# Antibody Fv variants against the biotin carboxyl carrier protein of acetyl-CoA carboxylase

Target, the biotin carboxyl carrier protein: MAEIQSPLPGVFYRRPSPDKDPFVRDGDPVETGQVIGLIEVMKQFSEVQADTAGTLRAFEVEDGDMVNPGDVIAVVTES

Starting Fv, numbered sequentially along each chain: VH: QITLKESGPTLVKPTQTLTLTCTVSGFDLSKIRVHWIRQPPGKALEWLGVITRYGSTKYNAAFMSRLTITKDNSKNQVVLTMNNMDPVDTATYYCARLILDSSDEDYWGQGTLVTVSS VL: DIQMTQSPSSLSASVGDRVTITCKASQDIRNFLAWYQQKPGKAPKLLIYDASSRATGVPDRFSGSGYGTDFTFTISSLQPEDIATYFCQQSLELKATFGQGTKLEIK

The predicted pose of the binder on its target:
């Protein structure tokens, strides 16, 4: 089981824009390097990527939530 | 070893606000999600909401206008607040760590019956 | 929202019988399904998770199967202590949804 942590402080988003689907849904398979969310810092966006392959279990944060470096965004369980 | 226990009033009058406290023992509340679920007498379980380890909340749409879940990690307590109670809200209320949080285990409190009547 | 439809709503069987309960999800939940036993006045007790895995301490007579939308729970040889209500729950999303329950009685 691996925890995907925020690398930056900022505002977290699960989707590329408000009118699009989330990058991944709870229970979806993910691969290493797959984008699972964005962090906005002063109107600049950084990708949050899965650092291992497996099943992405429920996100610990939601759209619009503030995050700090090291905060757990989501948990991945290996398949 | 991990236990959850609900506490609060067992009788509430219509229109009053219900406040229930879930006390978590044997685990660090800052590392788990806690759900609130209720069961009206003789009826199915009904999910109310969840608070995540960092305090984000998600609520059942049917209750979100009158439901608030908060927590205090230093006291290992999760608090459910439900406004404008009605007799149809009479139920046993549970706090729980559901299987989604763990691949092979869940934990439920014993539940507390809350009766809403004049 | 993911709806869980459970059948039958009640069931009467004899000791030693094979009992089967089904649960249907309104959308694909893969294997993210749990089965619970609930006795009067008690919190639900987890029996099966991930559709087919028995929880710790659960007797071998309890089993589950299914993937996607159609799930089955089986008691291979009914015992007197198995009188209870049984629920399914989808465990795919944070918003848990439960079947309406199956009340099991011994005739």
């Amino acid at each position: 089981m691996a925890e995907i942590q925020s690398p930056l402080p900022g505002v977290f988003y699960r989707r590329p824009s408000p009118d699009k689907d989330p990058f991944v849904r709870d229970g979806d398979p993910v691969e290493t390097g797959q984008v699972i969310g964005l962090i906005e810092v002063m109107k600049q966006f950084s990708e949050v990527q899965a650092d291992t392959a497996g099943t992405l279990r429920a996100f610990e944060v939601e759209d619009g939530d503030m995050v700090n470096p090291g905060d757990v965004i989501a948990v991945v369980t290996e398949s | 070893q991990i236990t959850l226990k609900e506490s609060g009033p067992t009788l509430v009058k219509p229109t009053q606000t219900l406040t229930l406290t879930c006390t978590v023992s044997g685990f660090d509340l800052s590392k788990i999600r806690v759900h609130w679920i209720r069961q009206p007498p003789g009826k199915a379980l009904e999910w109310l909401g969840v608070i995540t380890r960092y305090g984000s909340t998600k609520y059942n749409a049917a209750f979100m206008s009158r439901l608030t879940i908060t927590k205090d990690n230093s006291k290992n307590q999760v608090v459910l607040t439900m406004n404008n109670m009605d007799p149809v809200d009479t139920a046993t209320y549970y706090c729980a760590r559901l299987i989604l949080d763990s691949s092979d285990e869940d934990y439920w409190g014993q539940g507390t019956l809350v009766t809403v009547s004049s | 929202d993911i709806q869980m439809t459970q059948s039958p709503s009640s069931l009467s069987a004899s000791v030693g019988d094979r009992v089967t309960i089904t649960c249907k999800a309104s959308q694909d939940i893969r294997n993210f399904l749990a089965w619970y036993q609930q006795k009067p006045g008690k919190a639900p007790k987890l029996l099966i998770y991930d559709a087919s895995s028995r929880a710790t301490g659960v007797p071998d007579r309890f089993s589950g199967s299914g993937y996607g939308t159609d799930f089955t729970f089986t008691i291979s040889s009914l015992q007197p202590e198995d009188i209870a209500t049984y629920f399914c729950q989808q465990s795919l999303e944070l918003k848990a949804t439960f079947g309406q329950g199956t009340k099991l009685e011994i005739k």

All structures and binding outcomes here are predictions from modelled interfaces, and none was measured.

## Heavy T52→L + heavy S56→R

Heavy T52 and S56, both in CDR-H2, had no assignable contacts because the starting design could not be placed reliably. With both mutations, the predicted interface was plausibly more stable, and this candidate became the running best. Heavy R56 formed a salt bridge with target D65 and lay against E62, while heavy L52 grazed target F59 and E60. A positive charge probably suited this acidic patch, although neither mutation was tried alone.

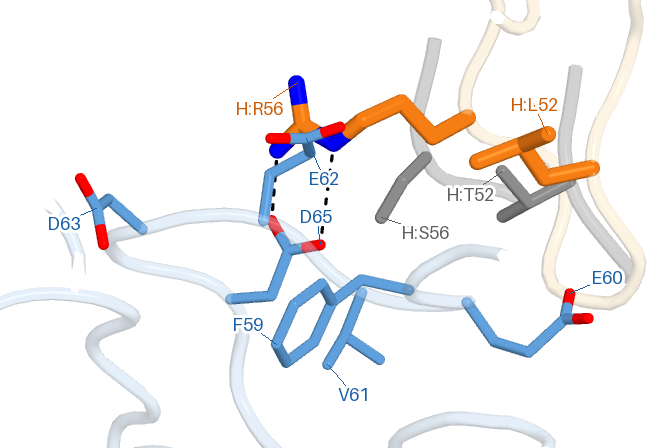
Heavy T52→L + heavy S56→R beside target F59 to D63 and D65, with old side chains gray, new ones orange and target residues blue. In every panel, a dashed line is a polar contact in that particular model; the discussion ignores those that don't recur across predictions.

## Heavy R53→M + heavy R56→N

In CDR-H2, heavy R53 had formed salt bridges with target E3 and E60 and touched V72, and heavy R56 had paired with target D65. This candidate was predicted to underperform the running best by a wide margin. No reliable pose emerged, possibly because two positive charges facing acidic residues went at once.

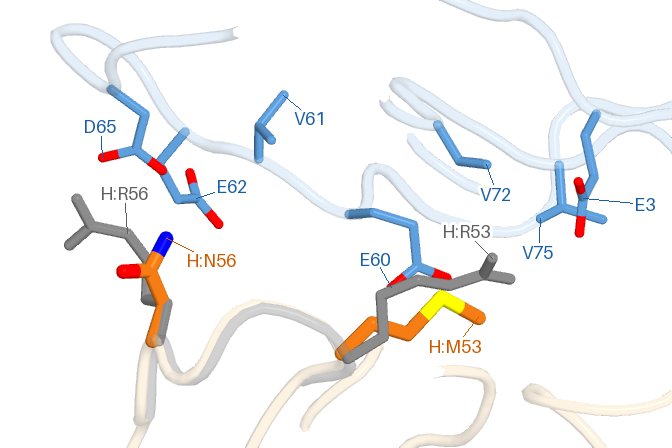
Heavy R53→M + heavy R56→N laid onto the earlier design's pose, near target E3, E60, E62, D65 and V72.

## Heavy R56→Y + light F32→D

Heavy R56 had contacted target E62 and D65, and light F32 in CDR-L1 had rested on target G27 and R57. Predicted binding moved sharply downward. The complex could not be modelled with confidence. Tyrosine cannot form the arginine's salt bridge and aspartate lacks the ring's packing surface, so either mutation could have been responsible.

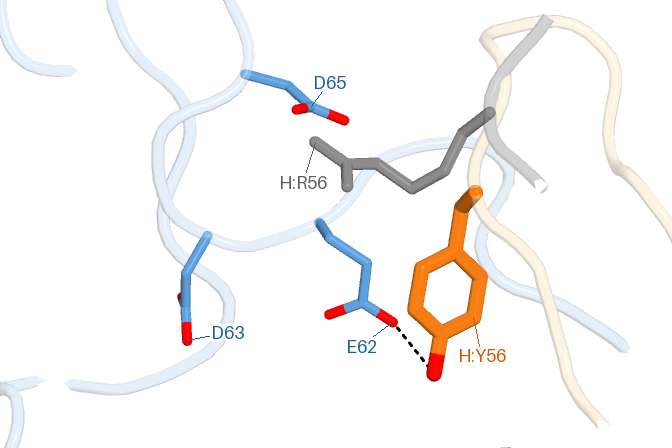
Heavy R56→Y with target E62, D63 and D65.

## Heavy R53→H + light R30→S

Heavy R53 had engaged target E3, E60 and V72. Light R30 in CDR-L1 had paired with target D28 and hydrogen-bonded to the G27 backbone. When these mutations went in, predicted affinity roughly held, and the running best was kept.

Heavy H53 still touched target V72, but light S30 had no stable partner. The pose shifted, letting heavy R33 pair with target E3 and heavy R56 reach target V61 and the M66 backbone. These contacts may have offset the lost salt bridges.

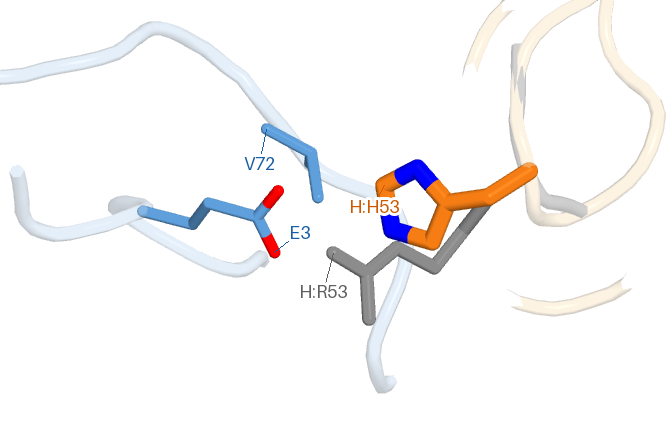
Heavy R53→H near target E3 and V72, with the old binder laid onto the new pose.

## Heavy R33→A + light L92→V

Heavy R33 in CDR-H1 had formed a salt bridge with target E60, while light L92 in CDR-L3 had only brushed target D26 and G27. With the pair in place, the target was predicted to be engaged far worse than by the running best. There was no dependable pose. Since the leucine had made so little contact, the missing salt bridge seemed the likelier cause.

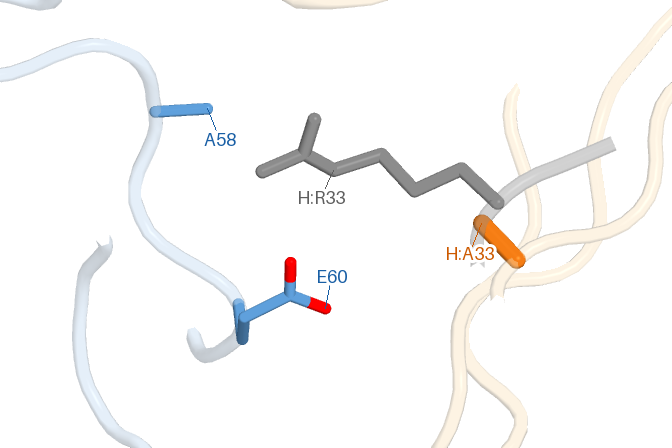
Heavy R33→A with target A58 and E60.

## Heavy S102→P + light L94→G

Heavy S102 in CDR-H3 had skimmed target M1 and R57, and light L94 in CDR-L3 had sat against target A58. This form was predicted to grip the target much more tightly and became the running best.

Heavy P102 leaned on target T77, and light G94 just reached target D26. Heavy R33 and R56 gained hydrogen bonds to the backbones of target F59 and D63, respectively, and heavy D101 met target M1. A stiffer CDR-H3, a less bulky CDR-L3 or both may have let the Fv seat better.

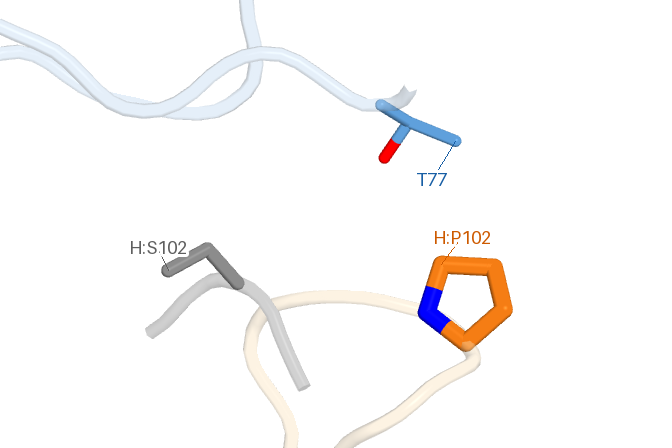
Heavy S102→P beside target T77, with the old binder laid onto the new pose.

## Heavy R56→N + light F32→Y

Heavy R56 had held target E62, D63 and D65, and light F32 had touched target G27, T55 and R57. The modelled interface after these mutations was plausibly less stable than the running best's. Heavy N56 made only a hydrogen bond to target D65. Light Y32 bonded to the target G27 backbone but left T55 and R57, and heavy K58 lost its salt bridge to target E62. The new hydrogen bonds probably could not repay the lost charge pairing and packing.

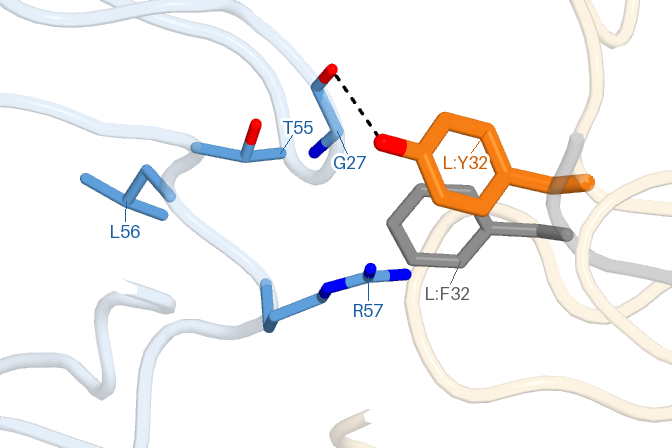
Light F32→Y with target G27, T55, L56 and R57.

## Heavy D101→T + light L92→Y

Heavy D101 in CDR-H3 had touched target M1 and hydrogen-bonded to T77, and light L92 had rested on target D26. This candidate outperformed the running best in predicted binding and replaced it.

Heavy T101 stayed on target M1 without the T77 bond, and light Y92 stayed on target D26. Neighbouring light E93 gained contact with target R25 and a hydrogen bond to the D26 backbone. That adjustment may have helped, as may removing a negative charge near a largely acidic surface.

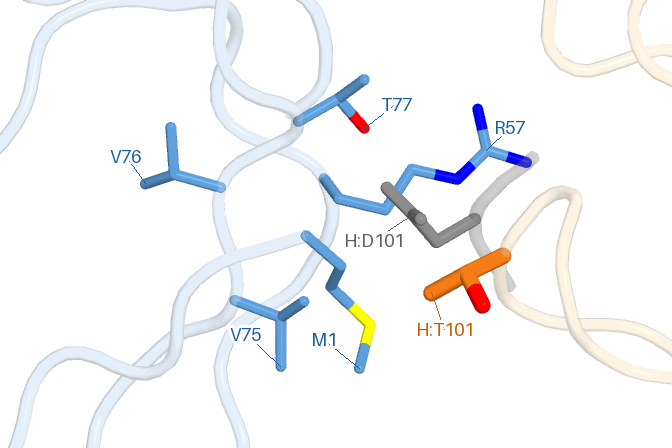
Heavy D101→T with target M1, R57, V75, V76 and T77.

## Heavy R33→Y + light R30→H

Heavy R33 had bound target E60 and the F59 backbone, and light R30 had paired with target D28. The direction of predicted binding was steeply downward. The Fv found no convincing placement. Light R30 had been replaced earlier without net cost, which suggested heavy R33 was the more serious loss.

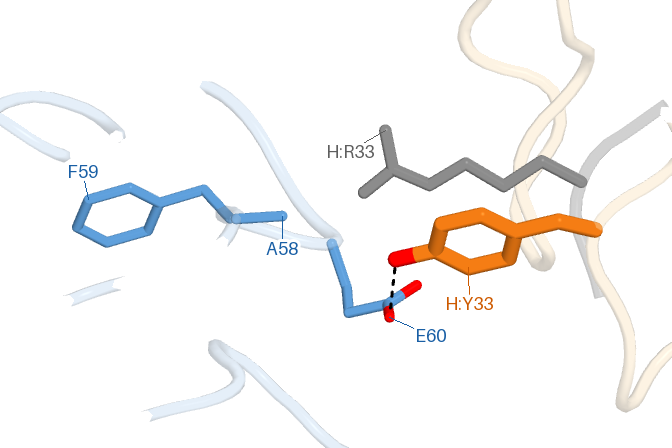
Heavy R33→Y with target A58, F59 and E60.

## Heavy R56→S + light E93→D

Heavy R56 had spanned target E62, D63 and D65. Light E93 in CDR-L3 had formed a salt bridge with target R14, touched R25 and hydrogen-bonded with D26. Once both were mutated, computed affinity fell far below that of the running best.

Heavy S56 hydrogen-bonded to target D65, but light D93 made no lasting contact. Aspartate keeps the charge but is one carbon shorter, so insufficient reach probably compounded the loss of the arginine.

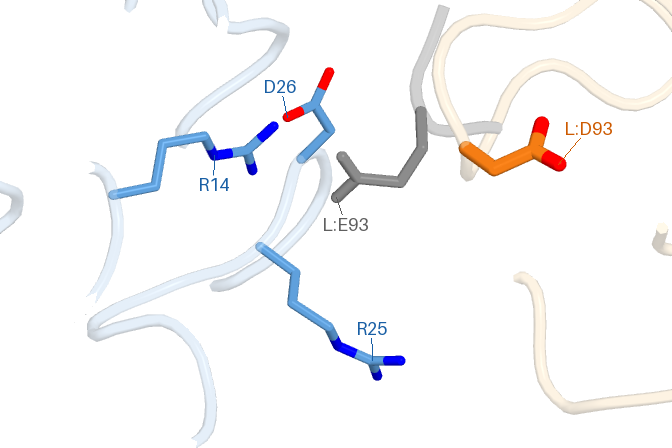
Light E93→D with target R14, R25 and D26.

## Heavy Y54→D + light E93→H

Heavy Y54 in CDR-H2 had nestled against target E60, D71 and V72 and bonded to the V72 backbone. Light E93 had engaged target R14, R25 and D26. With these mutations, modelled engagement was far poorer than for the running best. No trustworthy pose resulted. The aspartate may have been repelled by nearby acidic residues, and histidine could not replace the salt bridge to target R14.

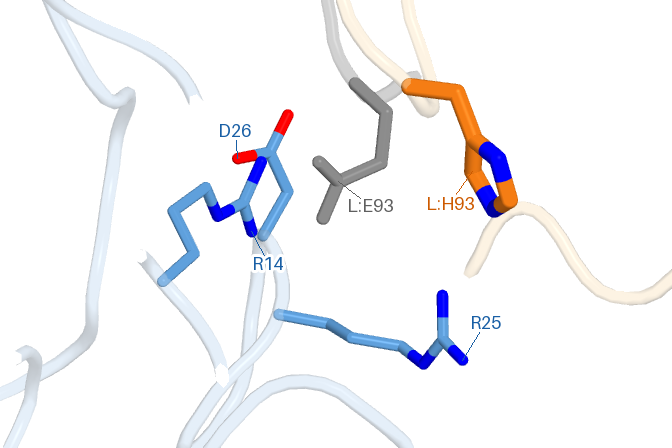
Light E93→H laid onto the earlier design's pose, near target R14, R25 and D26.

## Heavy Y54→L + heavy R56→S

Heavy Y54 had covered target E60, D71 and V72, and heavy R56 had reached target E62, D63 and D65. This form was expected to grip less tightly than the running best. Heavy L54 touched target V61 and D71 without bonding to V72, and heavy S56 offered target D65 only a hydrogen bond. The smaller side chains apparently replaced just part of what the originals had supplied.

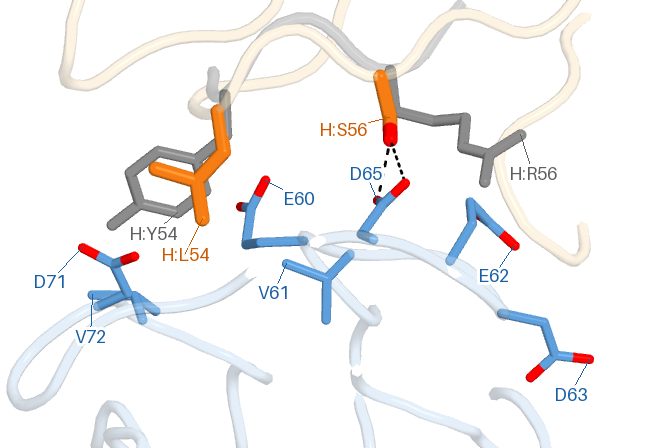
Heavy Y54→L + heavy R56→S with target E60 to D63, D65, D71 and V72.

## Heavy Y54→N + light F32→R

Heavy Y54 had lain on target E60, D71 and V72, and light F32 on target D26, G27 and R57. The predicted interface was plausibly far less stable than the running best's. Heavy N54 exchanged that packing for a hydrogen bond to target D65. Light R32 touched target R57 and bonded to its backbone, but brought like charges together. Lost aromatic surface and repulsion may both have contributed.

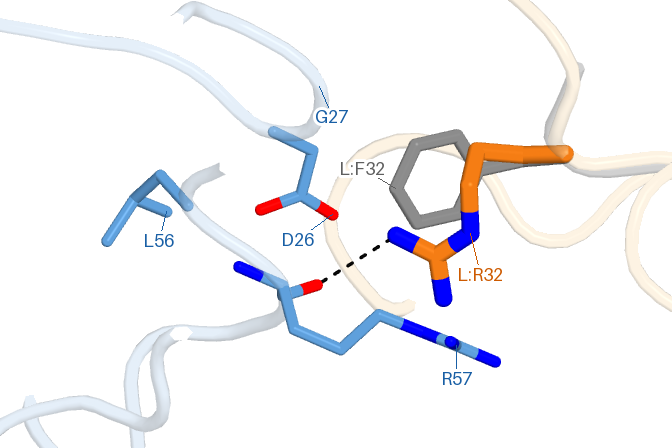
Light F32→R with target D26, G27, L56 and R57.

## Heavy R33→N + heavy R56→E

Heavy R33 and R56 had formed salt bridges with target E60 and D65, respectively, and each had bonded to the target backbone. This candidate fell well short of the running best in predicted binding. Its pose was unresolved, probably because both bridges were removed and a glutamate was placed toward an acidic loop.

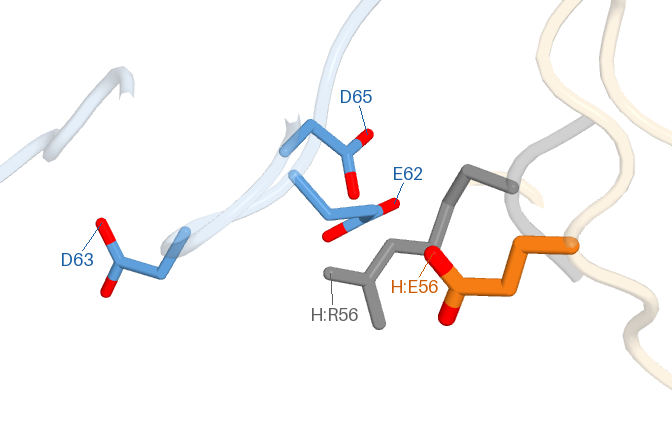
Heavy R56→E with target E62, D63 and D65.

## Heavy R53→Y + heavy R56→S

Heavy R53 had paired with target E3 and touched E60 and V72, while heavy R56 had engaged target E62, D63 and D65. Predicted binding went down relative to the running best. Heavy Y53 retained only target E60, heavy S56 hydrogen-bonded to target D65, and heavy Y54 lost its packing against target E60 and V72. Reduced charge pairing and a looser CDR-H2 fit were the likely reasons.

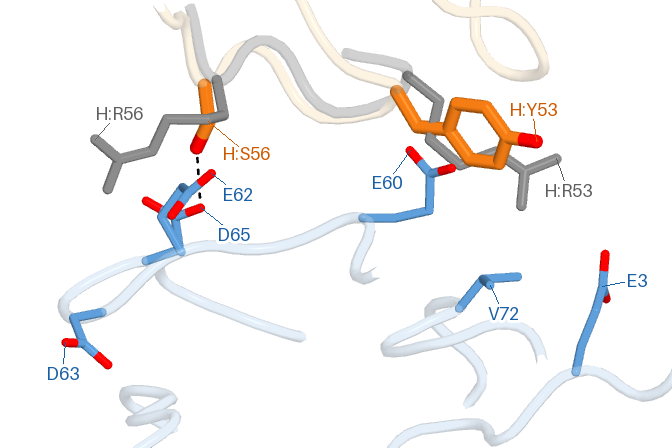
Heavy R53→Y + heavy R56→S with target E3, E60, E62, D63, D65 and V72.

## Heavy T52→L + S56→R + D101→T + S102→P and light L92→Y + L94→G

The best design overall carried these six mutations. It had a confidently modelled interface and was predicted to bind far better than the start.

Final sequence: VH: QITLKESGPTLVKPTQTLTLTCTVSGFDLSKIRVHWIRQPPGKALEWLGVILRYGRTKYNAAFMSRLTITKDNSKNQVVLTMNNMDPVDTATYYCARLILTPSDEDYWGQGTLVTVSS VL: DIQMTQSPSSLSASVGDRVTITCKASQDIRNFLAWYQQKPGKAPKLLIYDASSRATGVPDRFSGSGYGTDFTFTISSLQPEDIATYFCQQSYEGKATFGQGTKLEIK

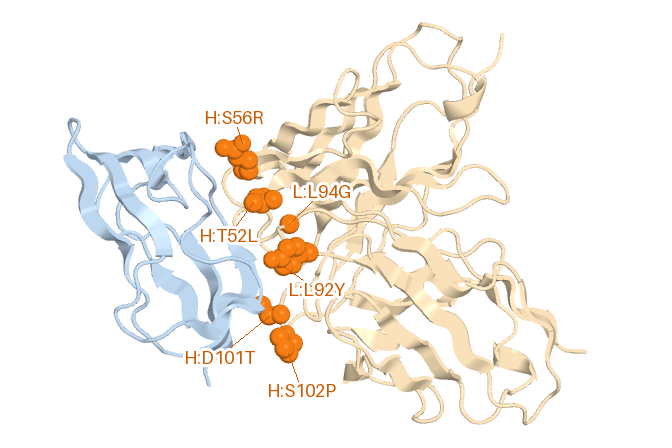
The whole final complex, with the target pale blue, the binder pale orange and side chains that differ from the start as orange spheres.

Because mutations came in pairs, preferences at single positions remained inferences. The predictions favored positive side chains facing the target's acidic stretch from E60 to D65. Heavy R33 and R56 each combined a salt bridge with a backbone hydrogen bond, and every candidate that replaced either ranked lower. Heavy K58 added a bridge to target E62, and heavy L52 rested on target E60. Heavy R53 and light R30 looked more negotiable, since histidine and serine were tolerated there together.

The predictions also favored aromatic packing, with heavy Y54 against target E60, D71 and V72 and light F32 against target D26, G27 and R57. Acidic side chains fitted where the target offered arginine, with the long light E93 reaching target R14 and light D50, never varied, pairing with target R57. Heavy L100 held the target R57 backbone and touched A58. In the CDR3 loops, the preferred pairs were heavy P102 with light G94 and heavy T101 with light Y92.

The predictions argued against removing the arginines at heavy 33 or 56, placing acids at heavy 54 or 56, trading the rings at heavy 54 or light 32 for small or charged residues, and shortening or neutralizing light E93.